# Shaping a minibinder against riboflavin synthase

The starting design is a 67-residue minibinder that lays two helices against riboflavin synthase from Bacillaceae. All structures described here are computed, as is every judgment that a change strengthens, weakens or preserves binding.

Target sequence: MFTGIVEEKGKIKTIKKNRNSSTLTIEGKTVTKDVAIGESISVNGVCLTVTAFNNDWFSVDVIPETFRTSSLAGVTTGIEVNLERAMRASDRFGGHFVSGHVDAVGTIAKLWEEANALYLTIDVAEKGLPYITEKGSISVDGTSLTVFGLSEKGFTISLIPETQRATILSQKREGDVVNIEYDMLAKYMDRLLSARYQNEKKSNSAAAITVDKLQQYGFLE

Starting binder sequence: HFNFALKGLMPGQRHVMEKLQRMARRADSDDIKDLLKEVAYQFLKDFAPPSQVDEVDDAFAEFVDNQ

Structure prediction before any mutation:
């Protein structure tokens, strides 16, 4: 599990295609300090298992399904990536809960600057919109961000200077893709409400749950 | 108001459980409270690290008791 607080930007060193997977070797200095084989590192929000490492790099195996369902399909040698180590029992908790399992690939629709902030509008598939709430949390390429605004096609985030410097997000352009992970509470609520709706038992009670009710209960706090 | 069993959880698990507790305390119907308990239990089952498996049932029981 992760926090969405990016620890460093790494760089793709090599991409070796194998019969059923690809091996990525990624430069990183912070995330490699105390990693072990079999531990996970988030790479642009994708939870990947370490297969080899030293002080300056680590390697992961990526299966074709992970490429098809994430922005990792587009990575090439020399590209920077967001890196975060898996959380440990002694770690402080910033950001929000991030599983490292990508839910969707979003597309950068617009970027603009206002004062010292960089704003990005990101388009997502219509089916993803119910999981996104204004002032809620979302992971974008493994970065925990607050949703600034909603539209019919997606959402807007605002990057403060620290996030612009610490992540790859300030390098994005219109048409670029990003990994999206919705807030896992929204996913659990949707799954469990759908099960209750099918049973028709207390469906009126379940059907009365709205964003306003969830806010009243403290969902966005 | 963090309880002892929740102290044994990973920081991210503890944060989520505390958030669910606050939501459950504010909820105004038993159906919504039951939904939030189910979410809490499923979350603990899915994300408990191997070192904390024995604490999952205790953490859930304390969650229920602190509604």
């Amino acid at each position: 599990m992760f926090t969405g607080i990016v620890e460093e930007k790494g760089k793709i060193k090599t991409i070796k295609k194998n019969r059923n997977s690809s091996t990525l070797t990624i430069e990183g200095k912070t995330v490699t300090k105390d990693v072990a084989i079999g531990e996970s590192i988030s790479v642009n929000g994708v939870c990947l298992t370490v297969t080899a490492f030293n002080n300056d790099w680590f390697s992961v195996d990526v299966i074709p399904e992970t490429f098809r369902t994430s922005s990792l399909a587009g990575v090439t040698t020399g590209i920077e990536v967001n890196l975060e180590r898996a959380m440990r029992a002694s770690d402080r908790f910033g950001g929000h809960f991030v599983s490292g399992h990508v839910d969707a690939v979003g597309t950068i629709a617009k970027l603009w600057e206002e004062a010292n902030a960089l704003y990005l509008t990101i388009d997502v598939a219509e089916k993803g919109l119910p999981y996104i709430t204004e002032k809620g949390s979302i992971s974008v390429d493994g970065t925990s961000l607050t949703v600034f605004g909603l539209s019919e096609k997606g959402f807007t985030i605002s990057l403060i200077p620290e996030t612009q410097r610490a992540t790859i997000l300030s390098q994005k352009r219109e048409g670029d893709v990003v990994n999206i992970e919705y807030d896992m509470l929204a996913k659990y609520m949707d799954r469990l409400l759908s099960a209750r709706y099918q049973n028709e038992k207390k469906s009126n009670s379940a059907a009365a749950i709205t964003v306003d009710k969830l806010q009243q209960y403290g969902f966005l706090e | 108001h963090f309880n002892f069993a929740l102290k044994g959880l990973m920081p991210g698990q503890r944060h989520v459980m505390e958030k669910l507790q606050r939501m459950a305390r504010r909820a105004d119907s038993d159906d919504i409270k039951d939904l939030l308990k189910e979410v809490a239990y499923q979350f603990l089952k899915d994300f408990a690290p191997p070192s904390q498996v024995d604490e999952v049932d205790d953490a859930f029981a304390e969650f229920v008791d602190n509604q």

The binder's first helix runs from target Met1 and Phe97, past Leu185, to Tyr217 near the target's C-terminus. Its second helix follows a target helix bearing Tyr188, Leu192 and Arg196. Each round is compared with the reference, meaning the best design so far. Replacements always refer to binder residues.

## The two helical faces

Round 1 makes Leu20→Phe, in the first helix, where the leucine rests against target Leu185. With this replacement, the modelled complex seems more loosely bound. No reliable pose emerges, so the new contacts are unknown, but the ring may be too bulky for this spot.

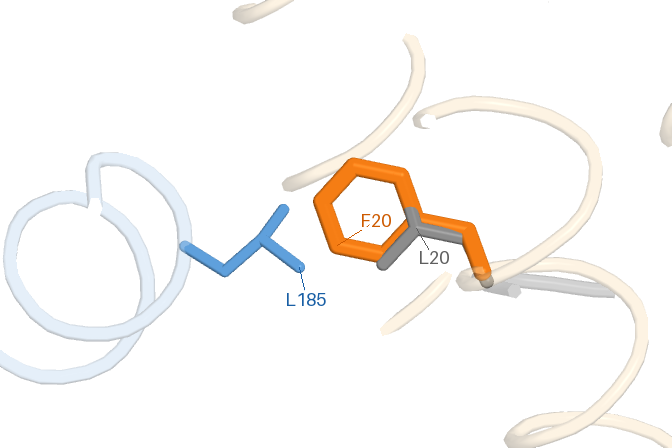
Leu20→Phe beside target Leu185, with the old side chain gray, the new one orange and target residues blue. Each close-up shows one of several predicted models, with close polar atoms joined by dashes; the text follows the consensus of the predictions, so the two can differ.

Round 2 combines Gln13→Asn/Leu35→Phe/Glu38→Ile. Gln13 touches target Met1, Leu35 lies among target Leu192, Leu193, Arg196 and Ile209, and Glu38 forms a salt bridge with Arg196. The variant is expected to fall short of the reference. Its placement is uncertain, and either crowding at position 35 or the lost charge at 38 could contribute.

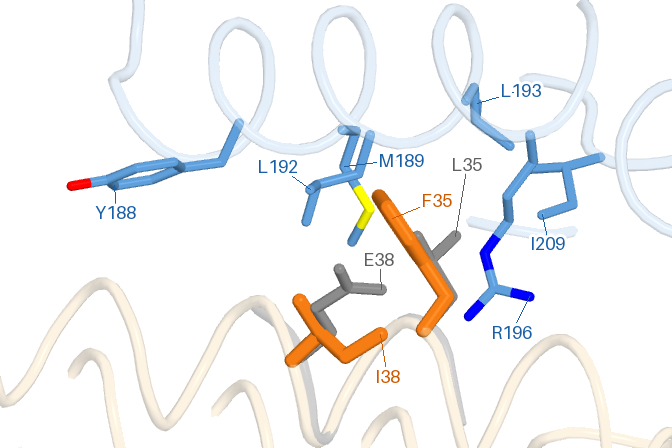
Leu35→Phe/Glu38→Ile laid onto the reference pose, near target Leu192, Leu193, Arg196 and Ile209.

Round 3 tries Asp31→Glu/Gln42→Tyr/Asp46→Leu along the second helix. Asp31 only grazes target Arg196 and Ser205, while Gln42 leans on target Tyr188 and Asp46 hydrogen-bonds to it. Of variant and reference, the variant is predicted to bind more weakly. It has no dependable pose. Leucine cannot keep the hydrogen bond, although the three effects cannot be separated.

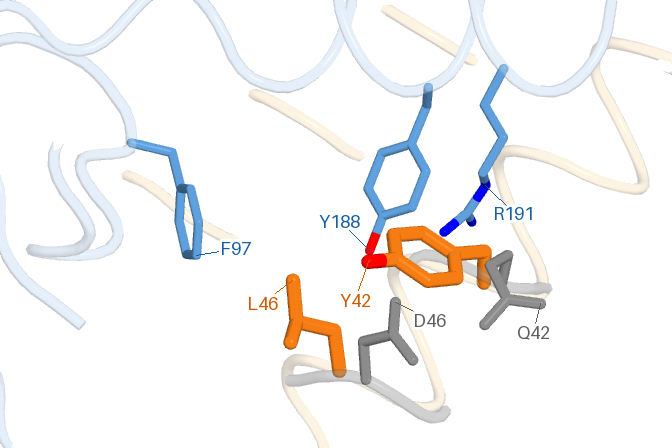
Gln42→Tyr/Asp46→Leu laid onto the reference pose, near target Phe97, Tyr188 and Arg191.

Round 4 makes Arg26→Leu/Leu35→Phe/Val39→His. Arg26 contacts target Tyr217 and pairs with Glu221, Leu35 occupies the patch around target Leu193, and Val39 touches target Tyr188 and Leu192. Relative to the reference, the prediction is that this variant probably binds worse. Its position is unresolved. Removing a salt bridge and pushing rings into a snug surface are both plausible costs.

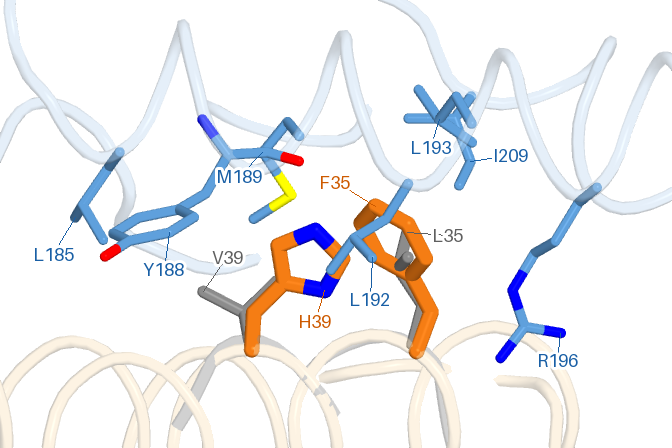
Leu35→Phe/Val39→His laid onto the reference pose, near target Tyr188, Met189, Leu192 and Leu193.

Round 5 tests Asp31→Ile, at the residue that skims target Arg196 and Ser205. Predicted affinity goes down, and the binder cannot be placed with confidence. Such slight original contacts do not explain the result.

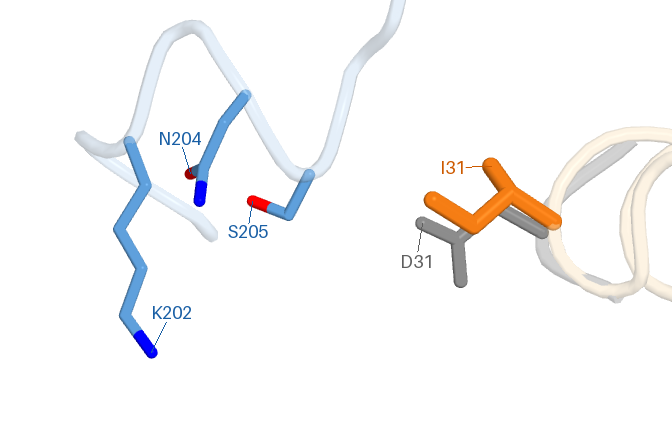
Asp31→Ile near target Lys202, Asn204 and Ser205.

## Around target Phe219 and Tyr188

Round 6 makes Met23→Phe, where the methionine lies across target Tyr217, Gly218 and Phe219. The computed complex seems less tightly bound, with no settled pose. A flexible chain may follow this surface better than a rigid ring.

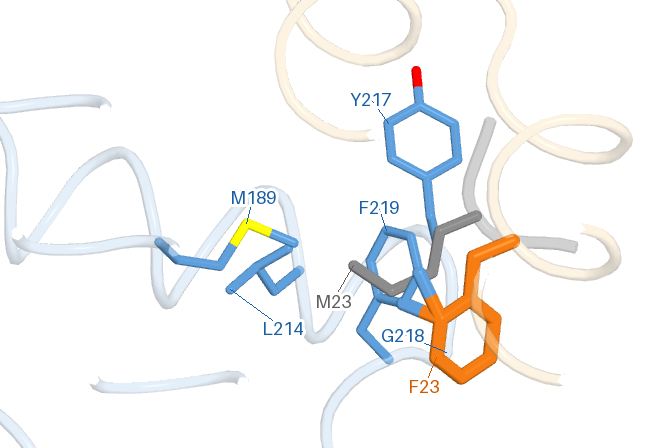
Met23→Phe near target Leu214, Tyr217, Gly218 and Phe219.

Round 7 tries Lys19→Ser. The lysine touches target Leu185 and Phe219 and hydrogen-bonds to the Phe219 backbone. The variant is expected to bind less well than the reference. No trustworthy arrangement appears, but serine is presumably too short to span these partners.

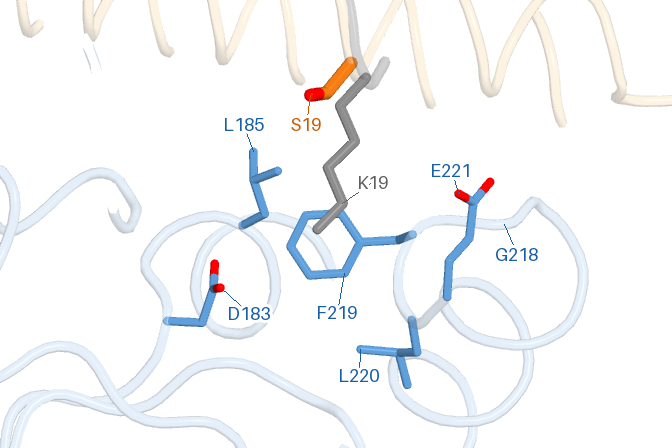
Lys19→Ser near target Leu185, Gly218 and Phe219.

Round 8 combines Glu38→Gln/Val39→Ala/Asp46→Glu. The original residues supply the salt bridge to target Arg196, packing against Tyr188 and Leu192, and a hydrogen bond to Tyr188, respectively. The variant is predicted to be the weaker binder, and its pose is uncertain. Each change is modest, but together they remove a charge, shrink a hydrophobic side chain and lengthen a hydrogen-bonding one.

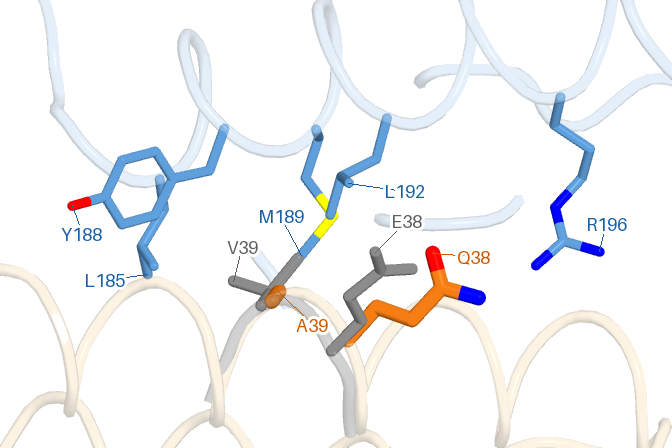
Val39→Ala/Glu38→Gln near target Tyr188, Leu192 and Arg196.

## The patch at target Met1 and Phe97

Round 9 makes Gln13→Ile, early in the first helix, where the glutamine touches target Met1. Relative to the reference, the model suggests this probably binds better. Isoleucine keeps the Met1 contact, while binder Val39 gains target Met189 and binder Met23 loses target Gly218. A nonpolar side chain likely suits the neighboring methionine better than an amide does. This variant becomes the reference.

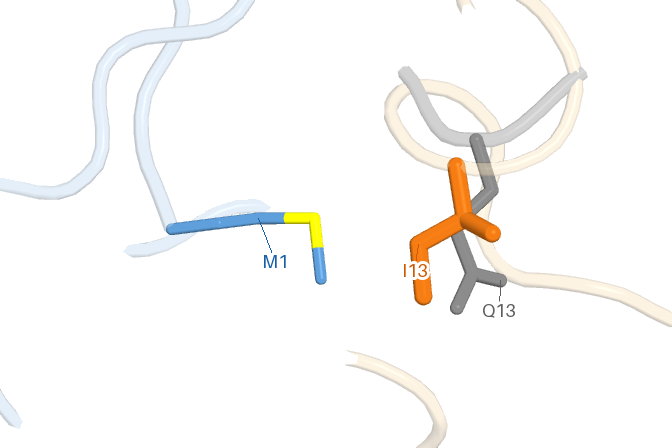
Gln13→Ile beside target Met1.

Round 10 tries Phe43→Ile, in the second helix, where the ring now contacts target Phe97 and Tyr188. Under this replacement, predicted affinity goes up. Ile43 touches target Met184 and Tyr188, and binder Ile13 now reaches Phe97 and Met184, although binder Pro11 loses target Met87 and Val39 loses Tyr188. The compact side chain may let both helices share the patch. Ile43 is carried forward alongside Ile13.

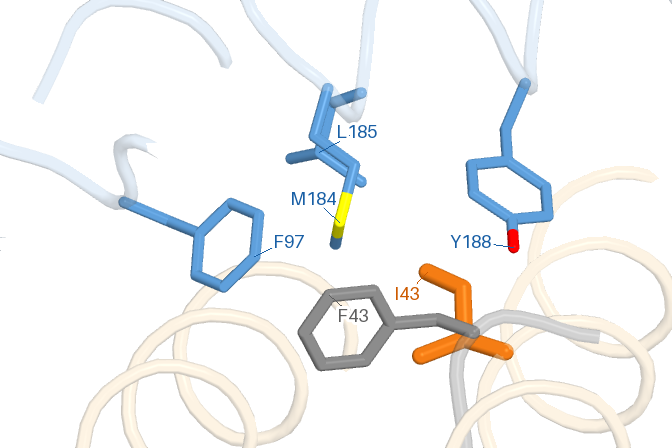
Phe43→Ile among target Phe97, Met184, Leu185 and Tyr188.

## The connecting loop and the flanking helices

Round 11 makes Ala27→Val/Asp28→Met/Asp46→Pro. Both loop residues touch target Tyr217, with Asp28 hydrogen-bonding to it, while Asp46 bonds to target Tyr188 and now pairs with Arg191. The modelled complex seems far more loosely bound and has no reliable pose. Two polar anchors are removed at once, and proline may also distort the helix.

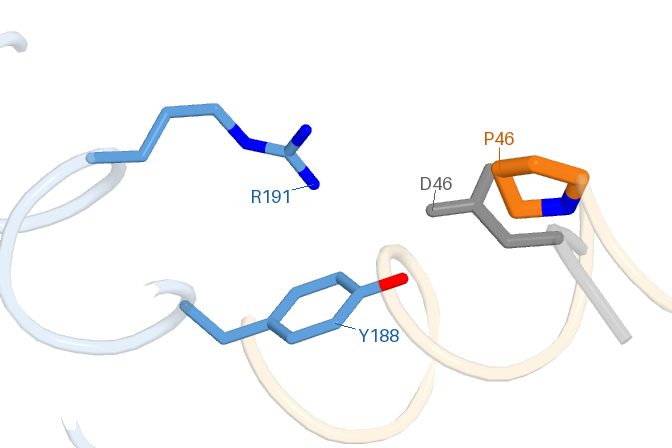
Asp46→Pro laid onto the reference pose, near target Tyr188 and Arg191.

Round 12 tests Glu38→Asp. The glutamate touches target Leu192 and forms the salt bridge with Arg196. The variant is expected to roughly equal the reference. Aspartate keeps the bridge but gives up Leu192, suggesting that charge matters more here than length. The reference is unchanged.

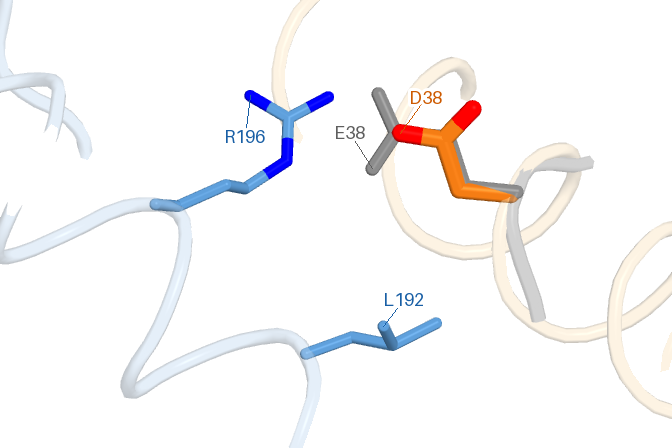
Glu38→Asp beside target Leu192 and Arg196.

Round 13 makes Val16→Leu, where the valine now sits against target Met184 and Leu185. Compared with the reference, the variant is predicted to bind more weakly. Leucine adds target Phe97, but binder Ile13 loses Met184. The larger residue may gain its contact at its neighbor's expense.

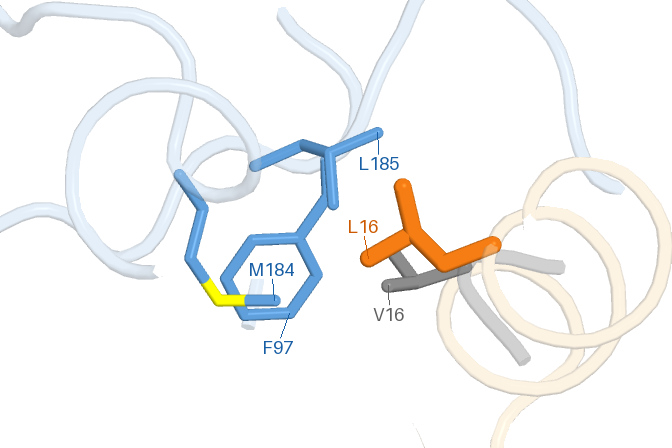
Val16→Leu among target Phe97, Met184 and Leu185.

Round 14 tries Ala27→Ile, at the loop alanine facing target Tyr217. By the prediction, this probably binds worse than the reference. Isoleucine still touches Tyr217, but binder Met23 loses that residue, and binder Lys19 loses its packing and hydrogen bond with target Phe219. The extra bulk may push the target's tail away from the first helix.

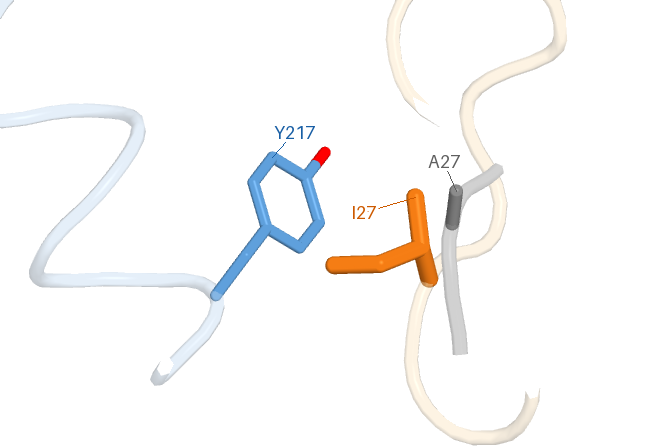
Ala27→Ile beside target Tyr217.

Round 15 combines Asp34→Asn/Glu38→Asp/Phe47→Thr. Asp34 brushes target Arg196, Glu38 pairs with it, and Phe47 covers target Met1, Phe97, Met184 and Tyr188. Computed affinity falls. Asn34 stays marginal and Asp38 keeps the bridge, but Thr47 scarcely reaches Met184. Since Glu38→Asp alone made little difference, the missing ring is the likeliest cause, though it is not tested separately.

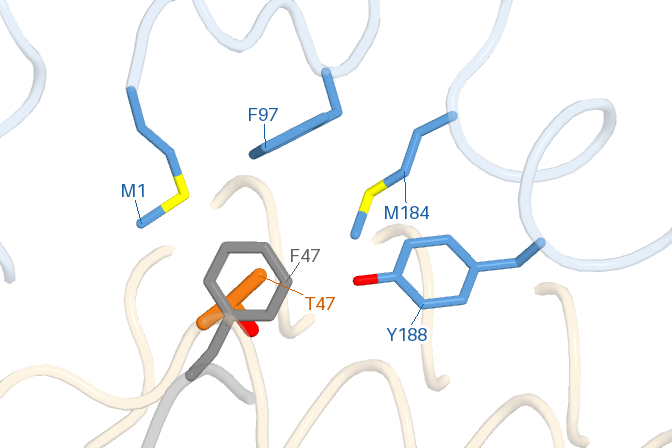
Phe47→Thr near target Met1, Phe97, Met184 and Tyr188.

## From target Tyr217 back to the core

Round 16 makes Ile32→Glu/Lys37→Arg/Glu38→Asp. Ile32 touches target Ile209 and Tyr217, Lys37 has no steady partner, and Glu38 meets target Leu192 and Arg196. With these replacements, the modelled complex seems far more tightly bound.

Glu32 keeps the old contacts and adds target Leu214, a salt bridge with Lys213 and a hydrogen bond to Tyr217. Arg37 makes no lasting target contact, and Asp38 retains its bridge. Nearby, binder Arg26 gains a bond to the Tyr217 backbone and Met23 reaches Leu214, while Lys19 and Met23 release target Phe219. The new polar network makes Glu32 the probable source of the gain, although no variant isolates it. All three replacements enter the reference.

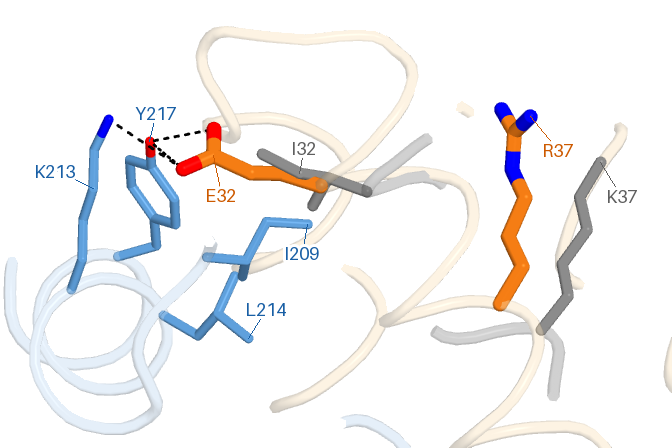
Ile32→Glu/Lys37→Arg, with target Ile209, Lys213, Leu214 and Tyr217.

Round 17 tries Ile43→Met, where the isoleucine contacts target Met184 and Tyr188. The variant is expected to fall far short of the reference. Methionine keeps both partners, yet binder Met23 loses target Leu214 and Gly218, and Arg26 loses its bond to the Tyr217 backbone. Local contacts do not explain this. Since isoleucine also outperforms phenylalanine here, its short, branched shape may help seat the whole binder.

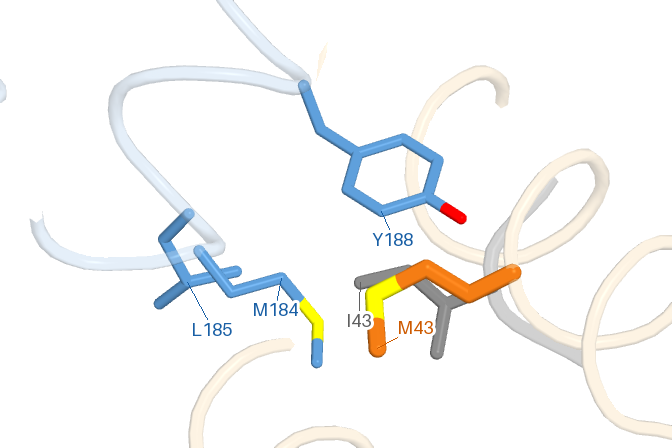
Ile43→Met near target Met184, Leu185 and Tyr188.

Round 18 makes Arg26→His. The arginine now lies against target Tyr217 and Leu220 and hydrogen-bonds to both backbones. Set against the reference, the variant is predicted to bind far more weakly. Histidine holds no steady contact, and binder Val16 and Met23 also lose partners. It probably lacks the reach and hydrogen-bond donors needed to hold the target's tail.

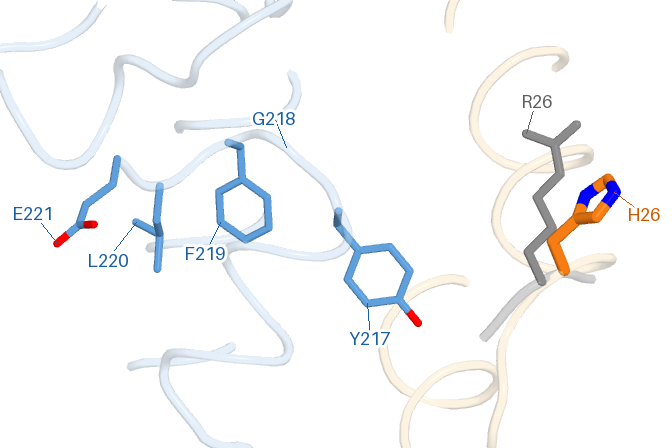
Arg26→His near target Tyr217, Leu220 and Glu221.

## What the interface asks of a binder

The best design is the round 16 variant, carrying Gln13→Ile/Ile32→Glu/Lys37→Arg/Glu38→Asp/Phe43→Ile. It is predicted to bind far better than the starting design, with a confidently modelled interface.

Final binder sequence: HFNFALKGLMPGIRHVMEKLQRMARRADSDDEKDLLRDVAYQILKDFAPPSQVDEVDDAFAEFVDNQ

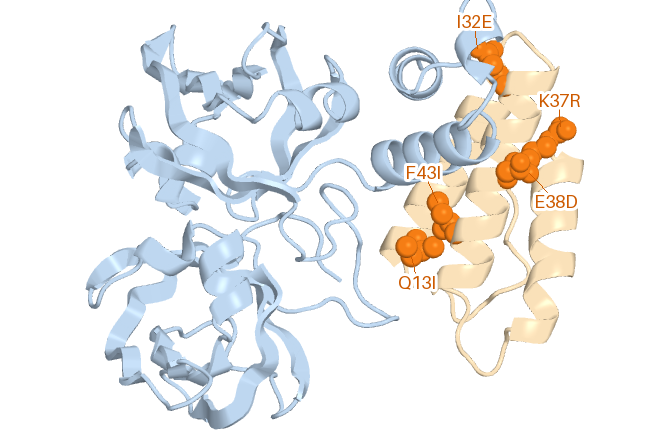
The final complex, with the target pale blue, the binder pale orange and side chains that differ from the start as orange spheres.

The predictions favor closely fitted hydrophobic side chains over target Phe97, Met184 and Leu185: isoleucine at binder positions 13 and 43, valine at 16, leucine at 20 and probably an aromatic ring at 47. Binder Leu35 and Val39 extend this surface along target Leu192, although they are changed only in combinations.

Around the target's tail, the predictions favor a long Arg26 for backbone hydrogen bonds, a flexible Met23, a small Ala27 and lysine over serine at 19. The best design also places Asp28 and Glu32 against target Lys213 and Tyr217. Along the second helix, either acid at 38 serves target Arg196, and Asp46 engages Tyr188 and Arg191.

The changes to avoid, on these predictions, are added bulk at positions 16, 20, 23 and 27, methionine at 43, isoleucine at 31, and replacements that strip away the polar anchors bordering the hydrophobic core.